Client: The target is a DUF5655 domain-containing protein from the Bacillus subtilis group.

Target sequence: MKADGVSESIKTISRQSETIQEVSKEIKVFSEEDHLADKPFDIIELYQQLKEFIFNLDDHISIKPTKLYIAFISNKRNFTDILLLKSGLKVWVNMKKGELHDPEERMRDVSETGHWGNGDYEIFIKDDEHIEYIMGLIKQSYEKNK

Starting minibinder sequence: MTDAEKLLAIILKNQKSQPKGFSLELSGDTLKIKYEDPKGVKKEKKFNAKSYADLQKAFNLKVKVYREAKRQRRRERREGQSQ

Structure prediction before any mutation:
């Protein structure tokens, strides 16, 4: 199943969203703190380390917390997303299948599965063991999308 | 809850494993953090718990202390922590 399965869910969500806005004006806006609140501090620290590395790429990078993950934006373009879990971090890079140079094959190709983050590549990490390698992958997406 | 209240709650989280020498105390609007710097020197800092900017500084301090503690545990494991 390619990303089209996600497309059908998106269409349903869009219709529900329009209805909700016409009936309710109180749509919740999520903060970075909302994502940290229920996580062990080891996971919070890991996220902060990765965030620091990402922000070192460019002074103009910002975050956009969504309901499910935190999007990282450069020049109004998303290039990576981070989902904090109690057990670790899920990271996506906003690259299409075939665009990512990942010689160690650490990222999983999710182009044909349902997934939350943007792009066709996903990895789960629970410590900083390979963080420099992962930053190399994120940098490719930053360069493509900046 | 305000963003400051959320951040304070995050800073105050209980953790079963705490860095050596690390402790937090909230007394009124004063958040006090005791910790050891990388050289083992005992330090103390106070923050206004009603100030989001102060709480950001406190949060960053806690992150820094936890990161150093993680680094120290790796060194001790590698050296066989002989006593």
């Amino acid at each position: 199943m390619k990303a089209d399965g996600v497309s059908e869910s998106i269409k349903t969500i869009s219709r529900q969203s329009e209805t909700i806005q016409e009936v309710s004006k109180e749509i919740k806006v999520f903060s970075e703190e909302d994502h940290l609140a229920d996580k062990p501090f080891d996971i919070i620290e890991l996220y902060q380390q990765l965030k620091e590395f990402i922000f070192n790429l460019d002074d103009h990078i910002s975050i956009k917390p969504t309901k499910l993950y935190i999007a990282f934006i450069s020049n109004k373009r998303n290039f990576t997303d981070i989902l904090l879990l109690k057990s670790g971090l899920k990271v996506w890079v906003n690259m299409k299948k075939g665009e990512l140079h990942d010689p160690e094959e650490r990222m999983r190709d999710v182009s044909e599965t349902g997934h939350w983050g943007n792009g066709d590549y996903e990895i789960f990490i629970k410590d900083d063991e390979h963080i420099e390698y992962i930053m190399g992958l994120i940098k490719q997406s930053y360069e493509k999308n900046k | 809850m305000t963003d400051a209240e959320k951040l304070l709650a995050i800073i105050l989280k209980n953790q079963k494993s705490q860095p050596k020498g690390f402790s937090l105390e909230l007394s009124g609007d004063t958040l006090k953090i005791k910790y050891e710097d990388p050289k083992g020197v005992k330090k103390e800092k106070k923050f206004n718990a009603k100030s989001y900017a102060d709480l950001q500084k406190a949060f960053n301090l806690k992150v820094k202390v936890y990161r150093e503690a993680k680094r120290q545990r790796r060194r001790e494991r590698r050296e066989g922590q002989s006593q």

Consultant: All structures and binding changes discussed here are computed predictions, not measurements.

Client: The first variant of the binder is Asp29→Asn/Asn60→Asp/Lys62→Met/Arg71→Leu. Lys62, in helix 2, rests against the target's Phe41, while the others make no lasting contact. What happens?

Consultant: The predicted effect is positive, and this becomes the current lead. Met62 also rests on Phe41, and the other new residues stay off the target. An uncharged, flexible side chain plausibly suits an aromatic ring, but the gain cannot be assigned to any one substitution.

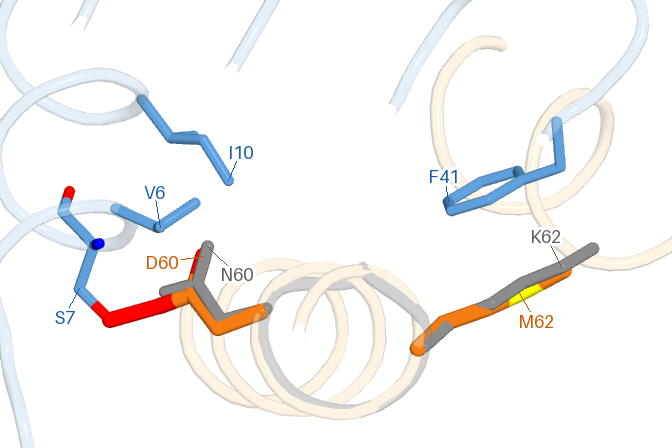
Lys62→Met and Asn60→Asp, with the old binder overlaid on the new pose, old side chains gray, new ones orange, and the target's Val6, Ser7, Ile10 and Phe41 blue. In every panel, a dashed line is a polar contact in that particular model; only those that persist from model to model count as bonds in the text.

Client: What about Arg67→Tyr? This helix 2 arginine lies against the target's Glu45 and Gln49 and forms salt bridges with Glu45 and Glu52.

Consultant: That is predicted to be strongly deleterious. Tyr67 keeps the packing and hydrogen-bonds to the target's Glu45 and Asp128, but the pose shifts and the binder's Lys70 loses its salt bridge to Asp128. A neutral ring probably cannot replace a positive charge among these carboxylates.

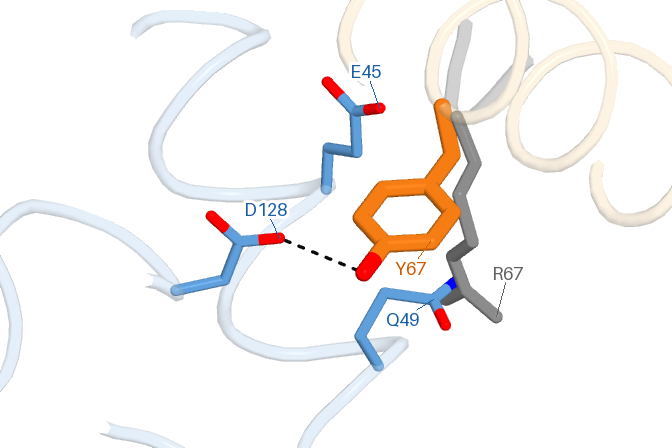
Arg67→Tyr, old binder overlaid on the new pose, with the target's Glu45, Gln49 and Asp128.

Client: And Gln18→Met, at a loop position with no stable target contact?

Consultant: It is predicted to be beneficial and joins the current lead. Met18 reaches the target's Phe41. The binder's Asn14 now meets that ring too, while its Gln15 lets go, and its Lys13 trades contact with the target's Asp38 for a hydrogen bond to the Ala37 backbone. Extra nonpolar cover for Phe41 is the likely benefit.

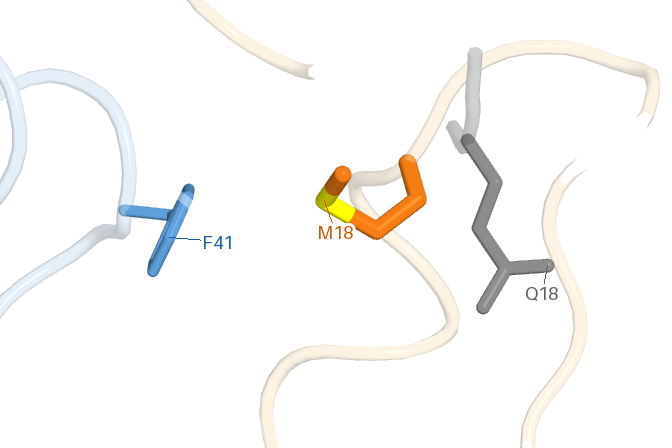
Gln18→Met, old binder overlaid on the new pose, with the target's Phe41.

Client: Tyr66, in helix 2, lies across the target's Phe41, Asp42 and Glu45. How does Tyr66→Arg fare?

Consultant: The predicted effect is negative. Arg66 still touches Phe41 and forms salt bridges with Asp42 and Glu45, but the binder's Lys70 switches from the target's Asp128 to Asp42. The new charge pairs apparently do not make up for losing the aromatic ring and disturbing the existing network.

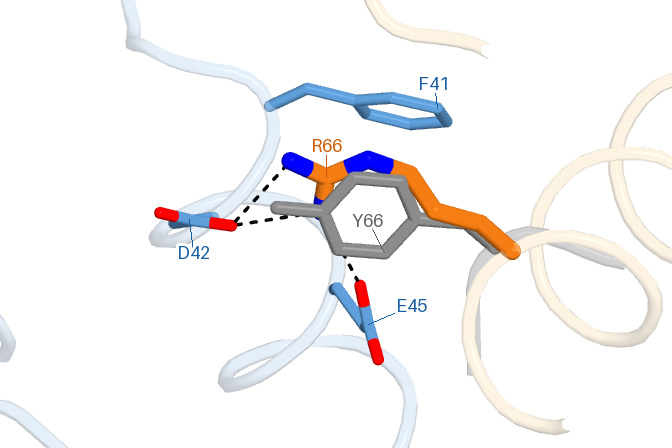
Tyr66→Arg with the target's Phe41, Asp42 and Glu45.

Client: Consider Asp3→Phe/Ile10→Leu/Tyr52→Met/Tyr66→Pro. In helix 1, Asp3 sits near the target's like-charged Glu33, and Ile10 touches Glu33, Leu36 and Ala37. In helix 2, Tyr52 hydrogen-bonds to Glu33 and Tyr66 covers Phe41.

Consultant: The predicted effect is strongly negative, and no reliable binding arrangement emerges. Proline is a natural suspect because it disrupts helical backbone hydrogen bonding, though the other substitutions may contribute.

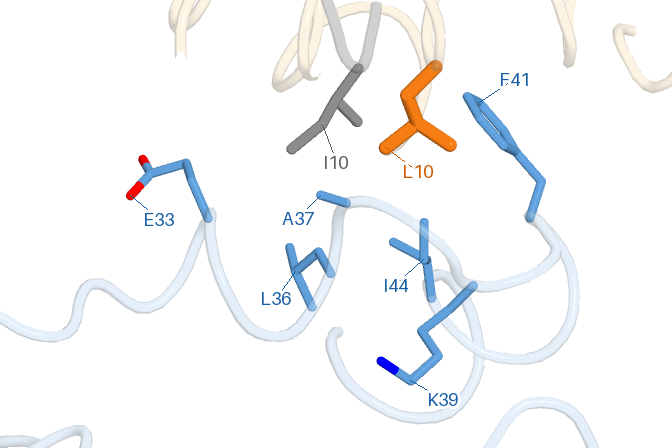
Ile10→Leu with the target's Glu33, Leu36, Ala37, Lys39, Phe41 and Ile44.

Client: How about Ile10→Leu/Phe59→Met/Val63→Ile/Arg67→Gln? Ile10 and Arg67 sit as before. In helix 2, Phe59 nestles against the target's Leu36, Ile44 and Gln48, and Val63 meets Gln48.

Consultant: This combination is predicted to be deleterious. Leu10 retains only the target's Leu36, Met59 merely grazes Phe41, and Gln67 hydrogen-bonds to Glu45 without any salt bridge. Ile63 adds contact with Phe41 and Glu45, but that seems insufficient to offset the lost packing and charge pairing.

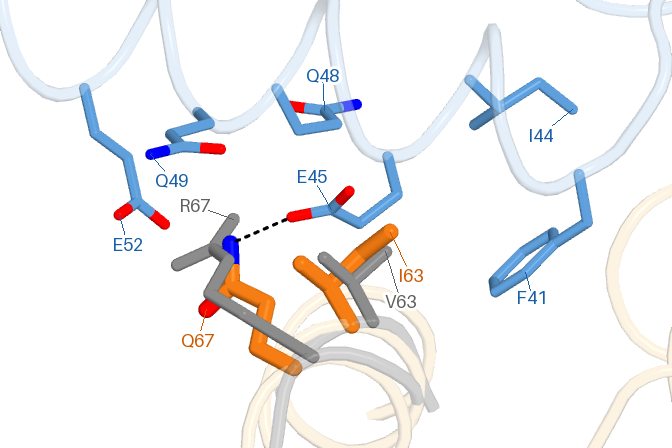
Arg67→Gln and Val63→Ile with the target's Phe41, Ile44, Glu45, Gln48, Qln49 and Glu52.

Client: What does Asp3→Ser do alone, given the aspartate's closeness to the target's Glu33?

Consultant: It is predicted to be neutral, so the current lead stands. Ser3 only brushes Glu33. Any repulsion from the aspartate is probably weak, as might be expected near an exposed helix end.

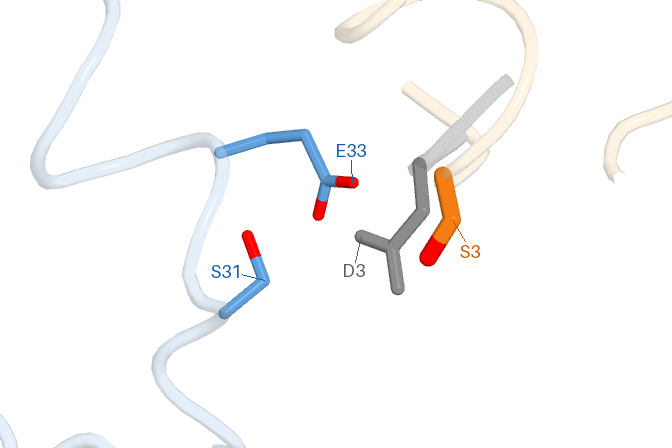
Asp3→Ser with the target's Ser31 and Glu33.

Client: Take Lys6→Val/Asn14→Val/Phe59→Ile/Tyr66→Phe. In helix 1, Lys6 touches the target's Glu33 and forms a salt bridge with Asp34, while Asn14 meets Phe41. Phe59 lies by the target's Leu36 and Ile44, and Tyr66 over Phe41.

Consultant: A large negative effect is predicted. Val14 and Phe66 preserve their predecessors' contacts, Val6 keeps only Glu33, and Ile59 has no lasting hold on the target. The short, branched isoleucine may fail to reach the patch that phenylalanine fills, though its effect is not isolated.

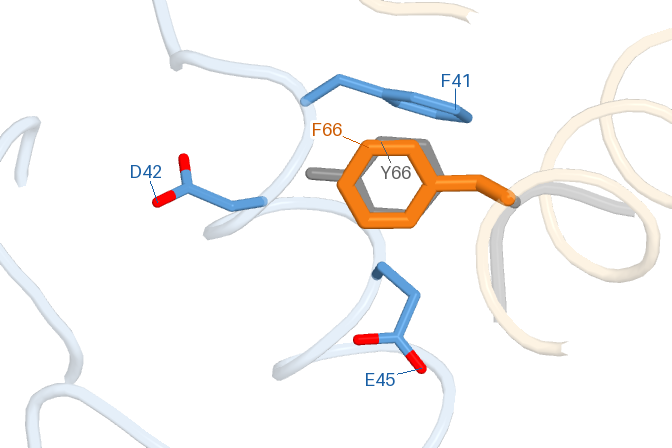
Tyr66→Phe with the target's Phe41, Asp42 and Glu45.

Client: And Leu7→Lys/Val63→Ser/Tyr66→Met/Arg67→Thr? Leu7, in helix 1, leans on the target's Glu33, and the others line the stretch from its Phe41 to Glu52.

Consultant: This variant is predicted to be highly deleterious, with no dependable model of the complex. Removing a nonpolar side chain, an aromatic ring and a positive charge from the same face of helix 2 probably takes away too much at once.

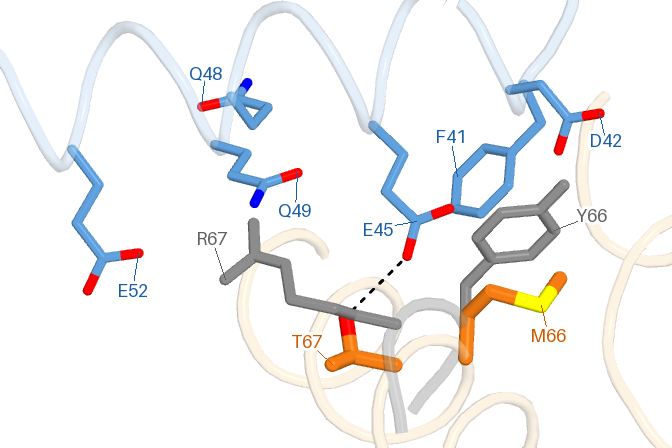
Arg67→Thr and Tyr66→Met with the target's Phe41, Asp42, Glu45, Gln48, Gln49 and Glu52.

Client: What of Asp3→Gln/Lys6→Leu/Phe59→Val/Arg74→Glu? Asp3 and Lys6 face the target's Glu33 and Asp34, Phe59 fills the nonpolar patch, and Arg74, in helix 2, forms a salt bridge with the target's Asp128.

Consultant: The predicted effect is very negative. Gln3 hydrogen-bonds to Glu33 and Leu6 still touches Glu33 and Asp34, but Val59 and Glu74 both lose contact. Emptying the patch and placing an acid near Asp128 are each plausible costs.

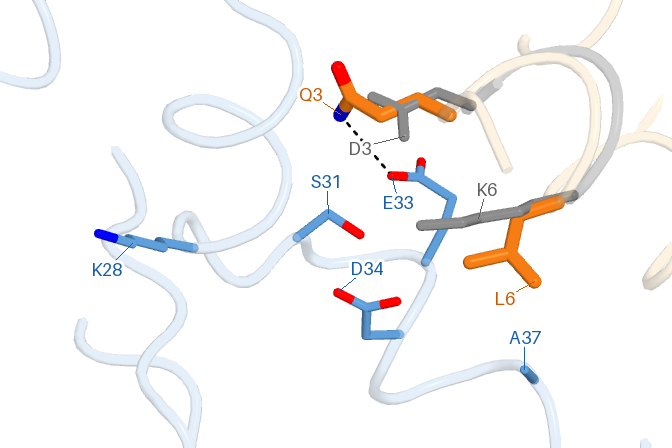
Lys6→Leu and Asp3→Gln with the target's Lys28, Ser31, Glu33, Asp34 and Ala37.

Client: How does Leu7→Ile/Ile10→Val/Ser17→Tyr/Arg67→Gln compare? Leu7 and Ile10 both meet the target's Glu33, Ser17 of helix 1 skims its Phe41, and Arg67 pairs with its Glu45 and Glu52.

Consultant: It is predicted to be strongly deleterious. Ile7 keeps Glu33 and Tyr17 settles against Phe41, but Val10 only grazes the target's Leu36, Ala37 and Ile44. Gln67 again offers a hydrogen bond in place of salt bridges. The shorter reach at binder position 10 and the missing charge at 67 likely outweigh the added ring.

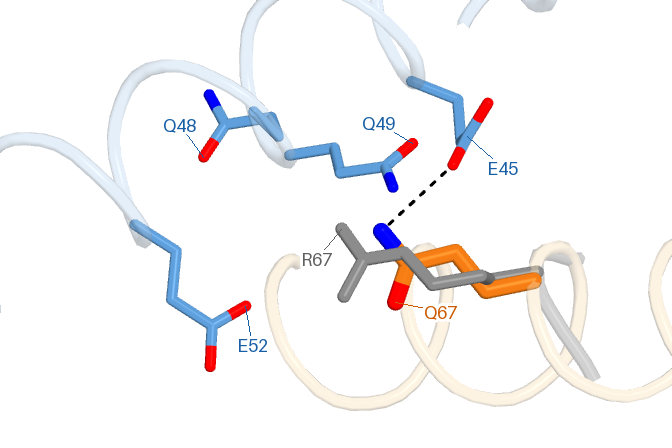
Arg67→Gln with the target's Glu45, Gln48, Gln49 and Glu52.

Client: Suppose we take Lys13→Arg/Asn14→Asp/Phe59→Leu/Tyr66→Trp. Lys13, in helix 1, hydrogen-bonds to the backbone of the target's Ala37, Asn14 and Tyr66 touch its Phe41, and Phe59 meets its Leu36, Ile44 and Gln48.

Consultant: The predicted effect is negative. Arg13 adds a hydrogen bond to the backbone of the target's Lys39, and Asp14 and Trp66 keep the earlier contacts. Leu59, however, touches Phe41 instead of the original patch. That may be the cost, although the accompanying substitutions prevent a firm assignment.

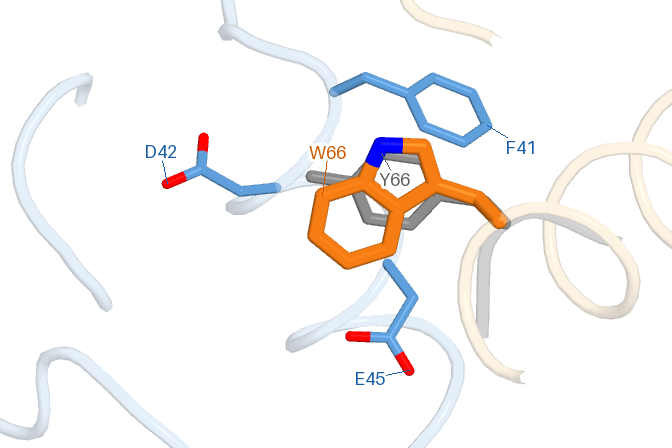
Tyr66→Trp with the target's Phe41, Asp42 and Glu45.

Client: What happens with Leu7→Lys/Met18→Ile/Phe59→His/Met62→Leu? Both methionines rest on the target's Phe41, Leu7 on its Glu33, and Phe59 on its Leu36 and Ile44.

Consultant: These are predicted to be severely deleterious together, leaving the binder without a trustworthy placement. Histidine is more polar than phenylalanine, and branched side chains may fit Phe41 less readily than methionine, but there are no contacts to confirm either idea.

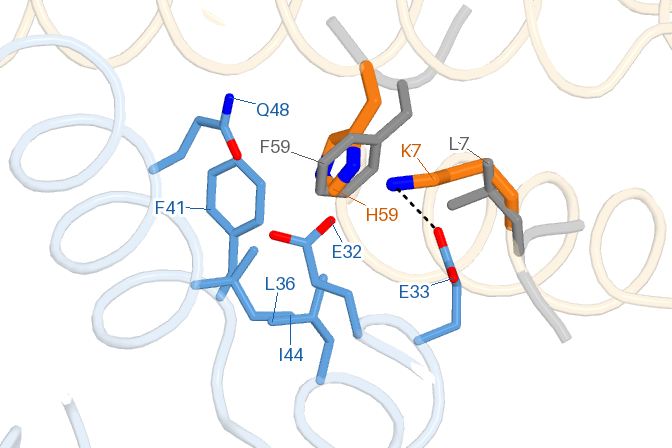
Phe59→His and Leu7→Lys with the target's Glu32, Glu33, Leu36, Phe41, Ile44 and Gln48.

Client: And Lys6→Ser alone? The lysine touches the target's Glu33 and has that salt bridge to Asp34.

Consultant: The predicted effect is negligible, and the current lead is retained. Ser6 keeps Glu33 and gives up Asp34. The salt bridge therefore seems dispensable, which also makes its loss an unlikely explanation for the earlier variants carrying Val6 or Leu6.

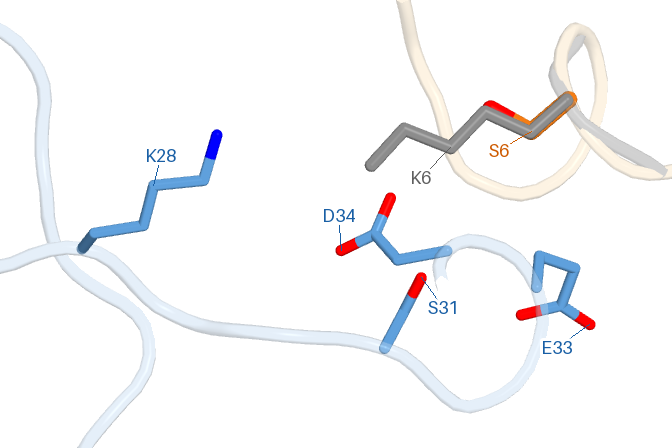
Lys6→Ser with the target's Lys28, Ser31, Glu33 and Asp34.

Client: What about Asp3→Met/Leu7→Phe/Asn14→Lys/Lys70→Gln? Asp3 and Leu7 sit by the target's Glu33, Asn14 by its Phe41, and Lys70, in helix 2, forms salt bridges with its Glu45 and Asp128.

Consultant: The prediction is a large negative effect, with no convincing bound structure. Losing the charge of Lys70 could matter, as could crowding from Phe7, but their shares cannot be separated.

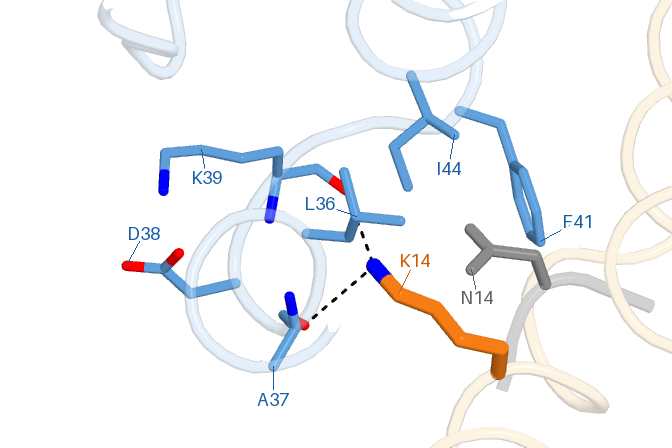
Asn14→Lys with the target's Leu36, Ala37, Asp38, Lys39, Phe41 and Ile44.

Client: Met62 lies against the target's Phe41. What does Met62→Arg do?

Consultant: On its own it is predicted to be strongly deleterious, and the complex can no longer be modelled with confidence. The starting design accommodates lysine here, so charge may not be the whole story. Arginine's bulky, strongly hydrated tip probably fits poorly beside Phe41.

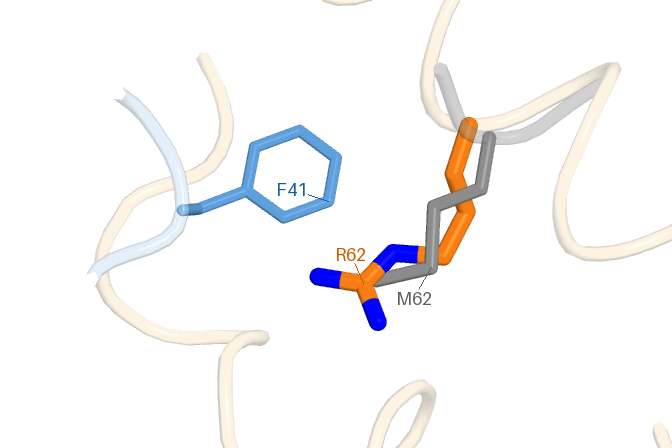
Met62→Arg with the target's Phe41.

Client: How about Asp3→Glu, lengthening the acid near the target's Glu33?

Consultant: That substitution is predicted to be neutral and is not carried forward. Glu3 touches the target's Ser31. Together with the serine result, this suggests that charge at binder position 3 matters little.

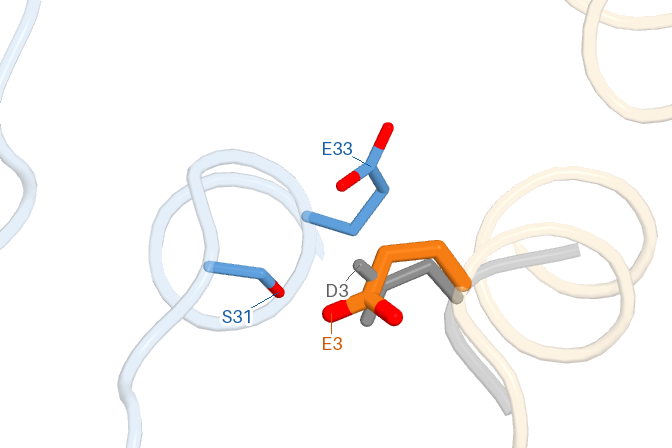
Asp3→Glu with the target's Ser31 and Glu33.

Client: And Ser17→Thr/Tyr52→Leu/Met62→Phe/Arg74→Asn? Ser17 skims the target's Phe41 and Met62 rests on it, while Tyr52 hydrogen-bonds to its Glu33 and Arg74 pairs with its Asp128.

Consultant: The predicted effect is strongly negative. Thr17 still skims Phe41 and Phe62 lies against it, but the binder's Met18 loses the ring. Leu52 cannot supply the hydrogen bond, and neither Asn74 nor the binder's Lys70 holds Asp128. These scattered losses probably add up.

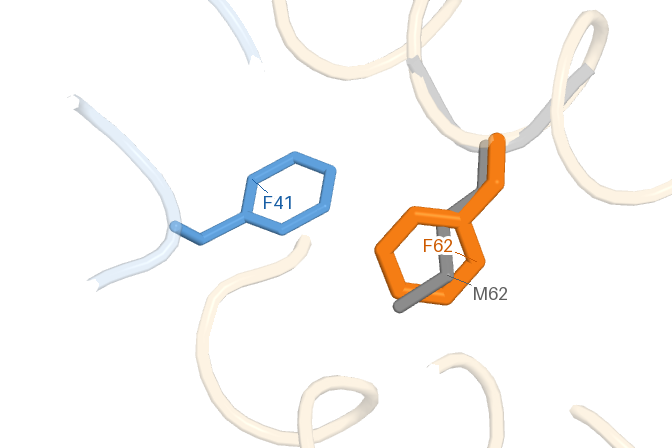
Met62→Phe with the target's Phe41.

Client: Which design is best overall?

Consultant: The one carrying Gln18→Met/Asp29→Asn/Asn60→Asp/Lys62→Met/Arg71→Leu. It is predicted to bind far better than the starting design, with a confidently modelled interface.

Final sequence: MTDAEKLLAIILKNQKSMPKGFSLELSGNTLKIKYEDPKGVKKEKKFNAKSYADLQKAFDLMVKVYREAKLQRRRERREGQSQ

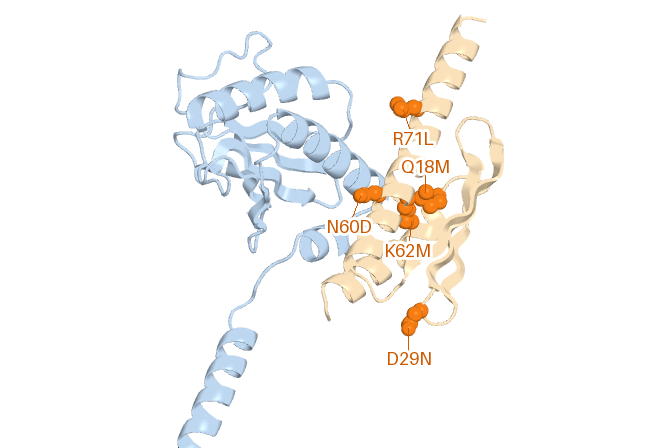
The whole final complex, with the target pale blue, the binder pale orange, and side chains that differ from the start as orange spheres.

Client: So what does this target want from a binder?

Consultant: The predictions favor a nonpolar center flanked by positive charge. The target's Phe41 is best covered by flexible methionines at binder positions 18 and 62, with Tyr66 and Asn14 alongside. Arginine is disfavored at both 62 and 66.

The target's Leu36, Ala37 and Ile44 appear to need side chains with the reach of the binder's Ile10 and Phe59. Every variant replacing either has a negative predicted effect, though always alongside other substitutions.

The target's Glu45, Glu52 and Asp128 favor long, positive partners: the binder's Arg67, Lys70 and Arg74, with the most direct evidence for Arg67. The binder's Tyr52 and Lys13 add hydrogen bonds to the target's Glu33 and Ala37 backbone, while binder positions 3 and 6 look tolerant. On these predictions, avoid shrinking the central nonpolar residues, neutralizing or reversing the positive charges along helix 2, and placing proline within that helix.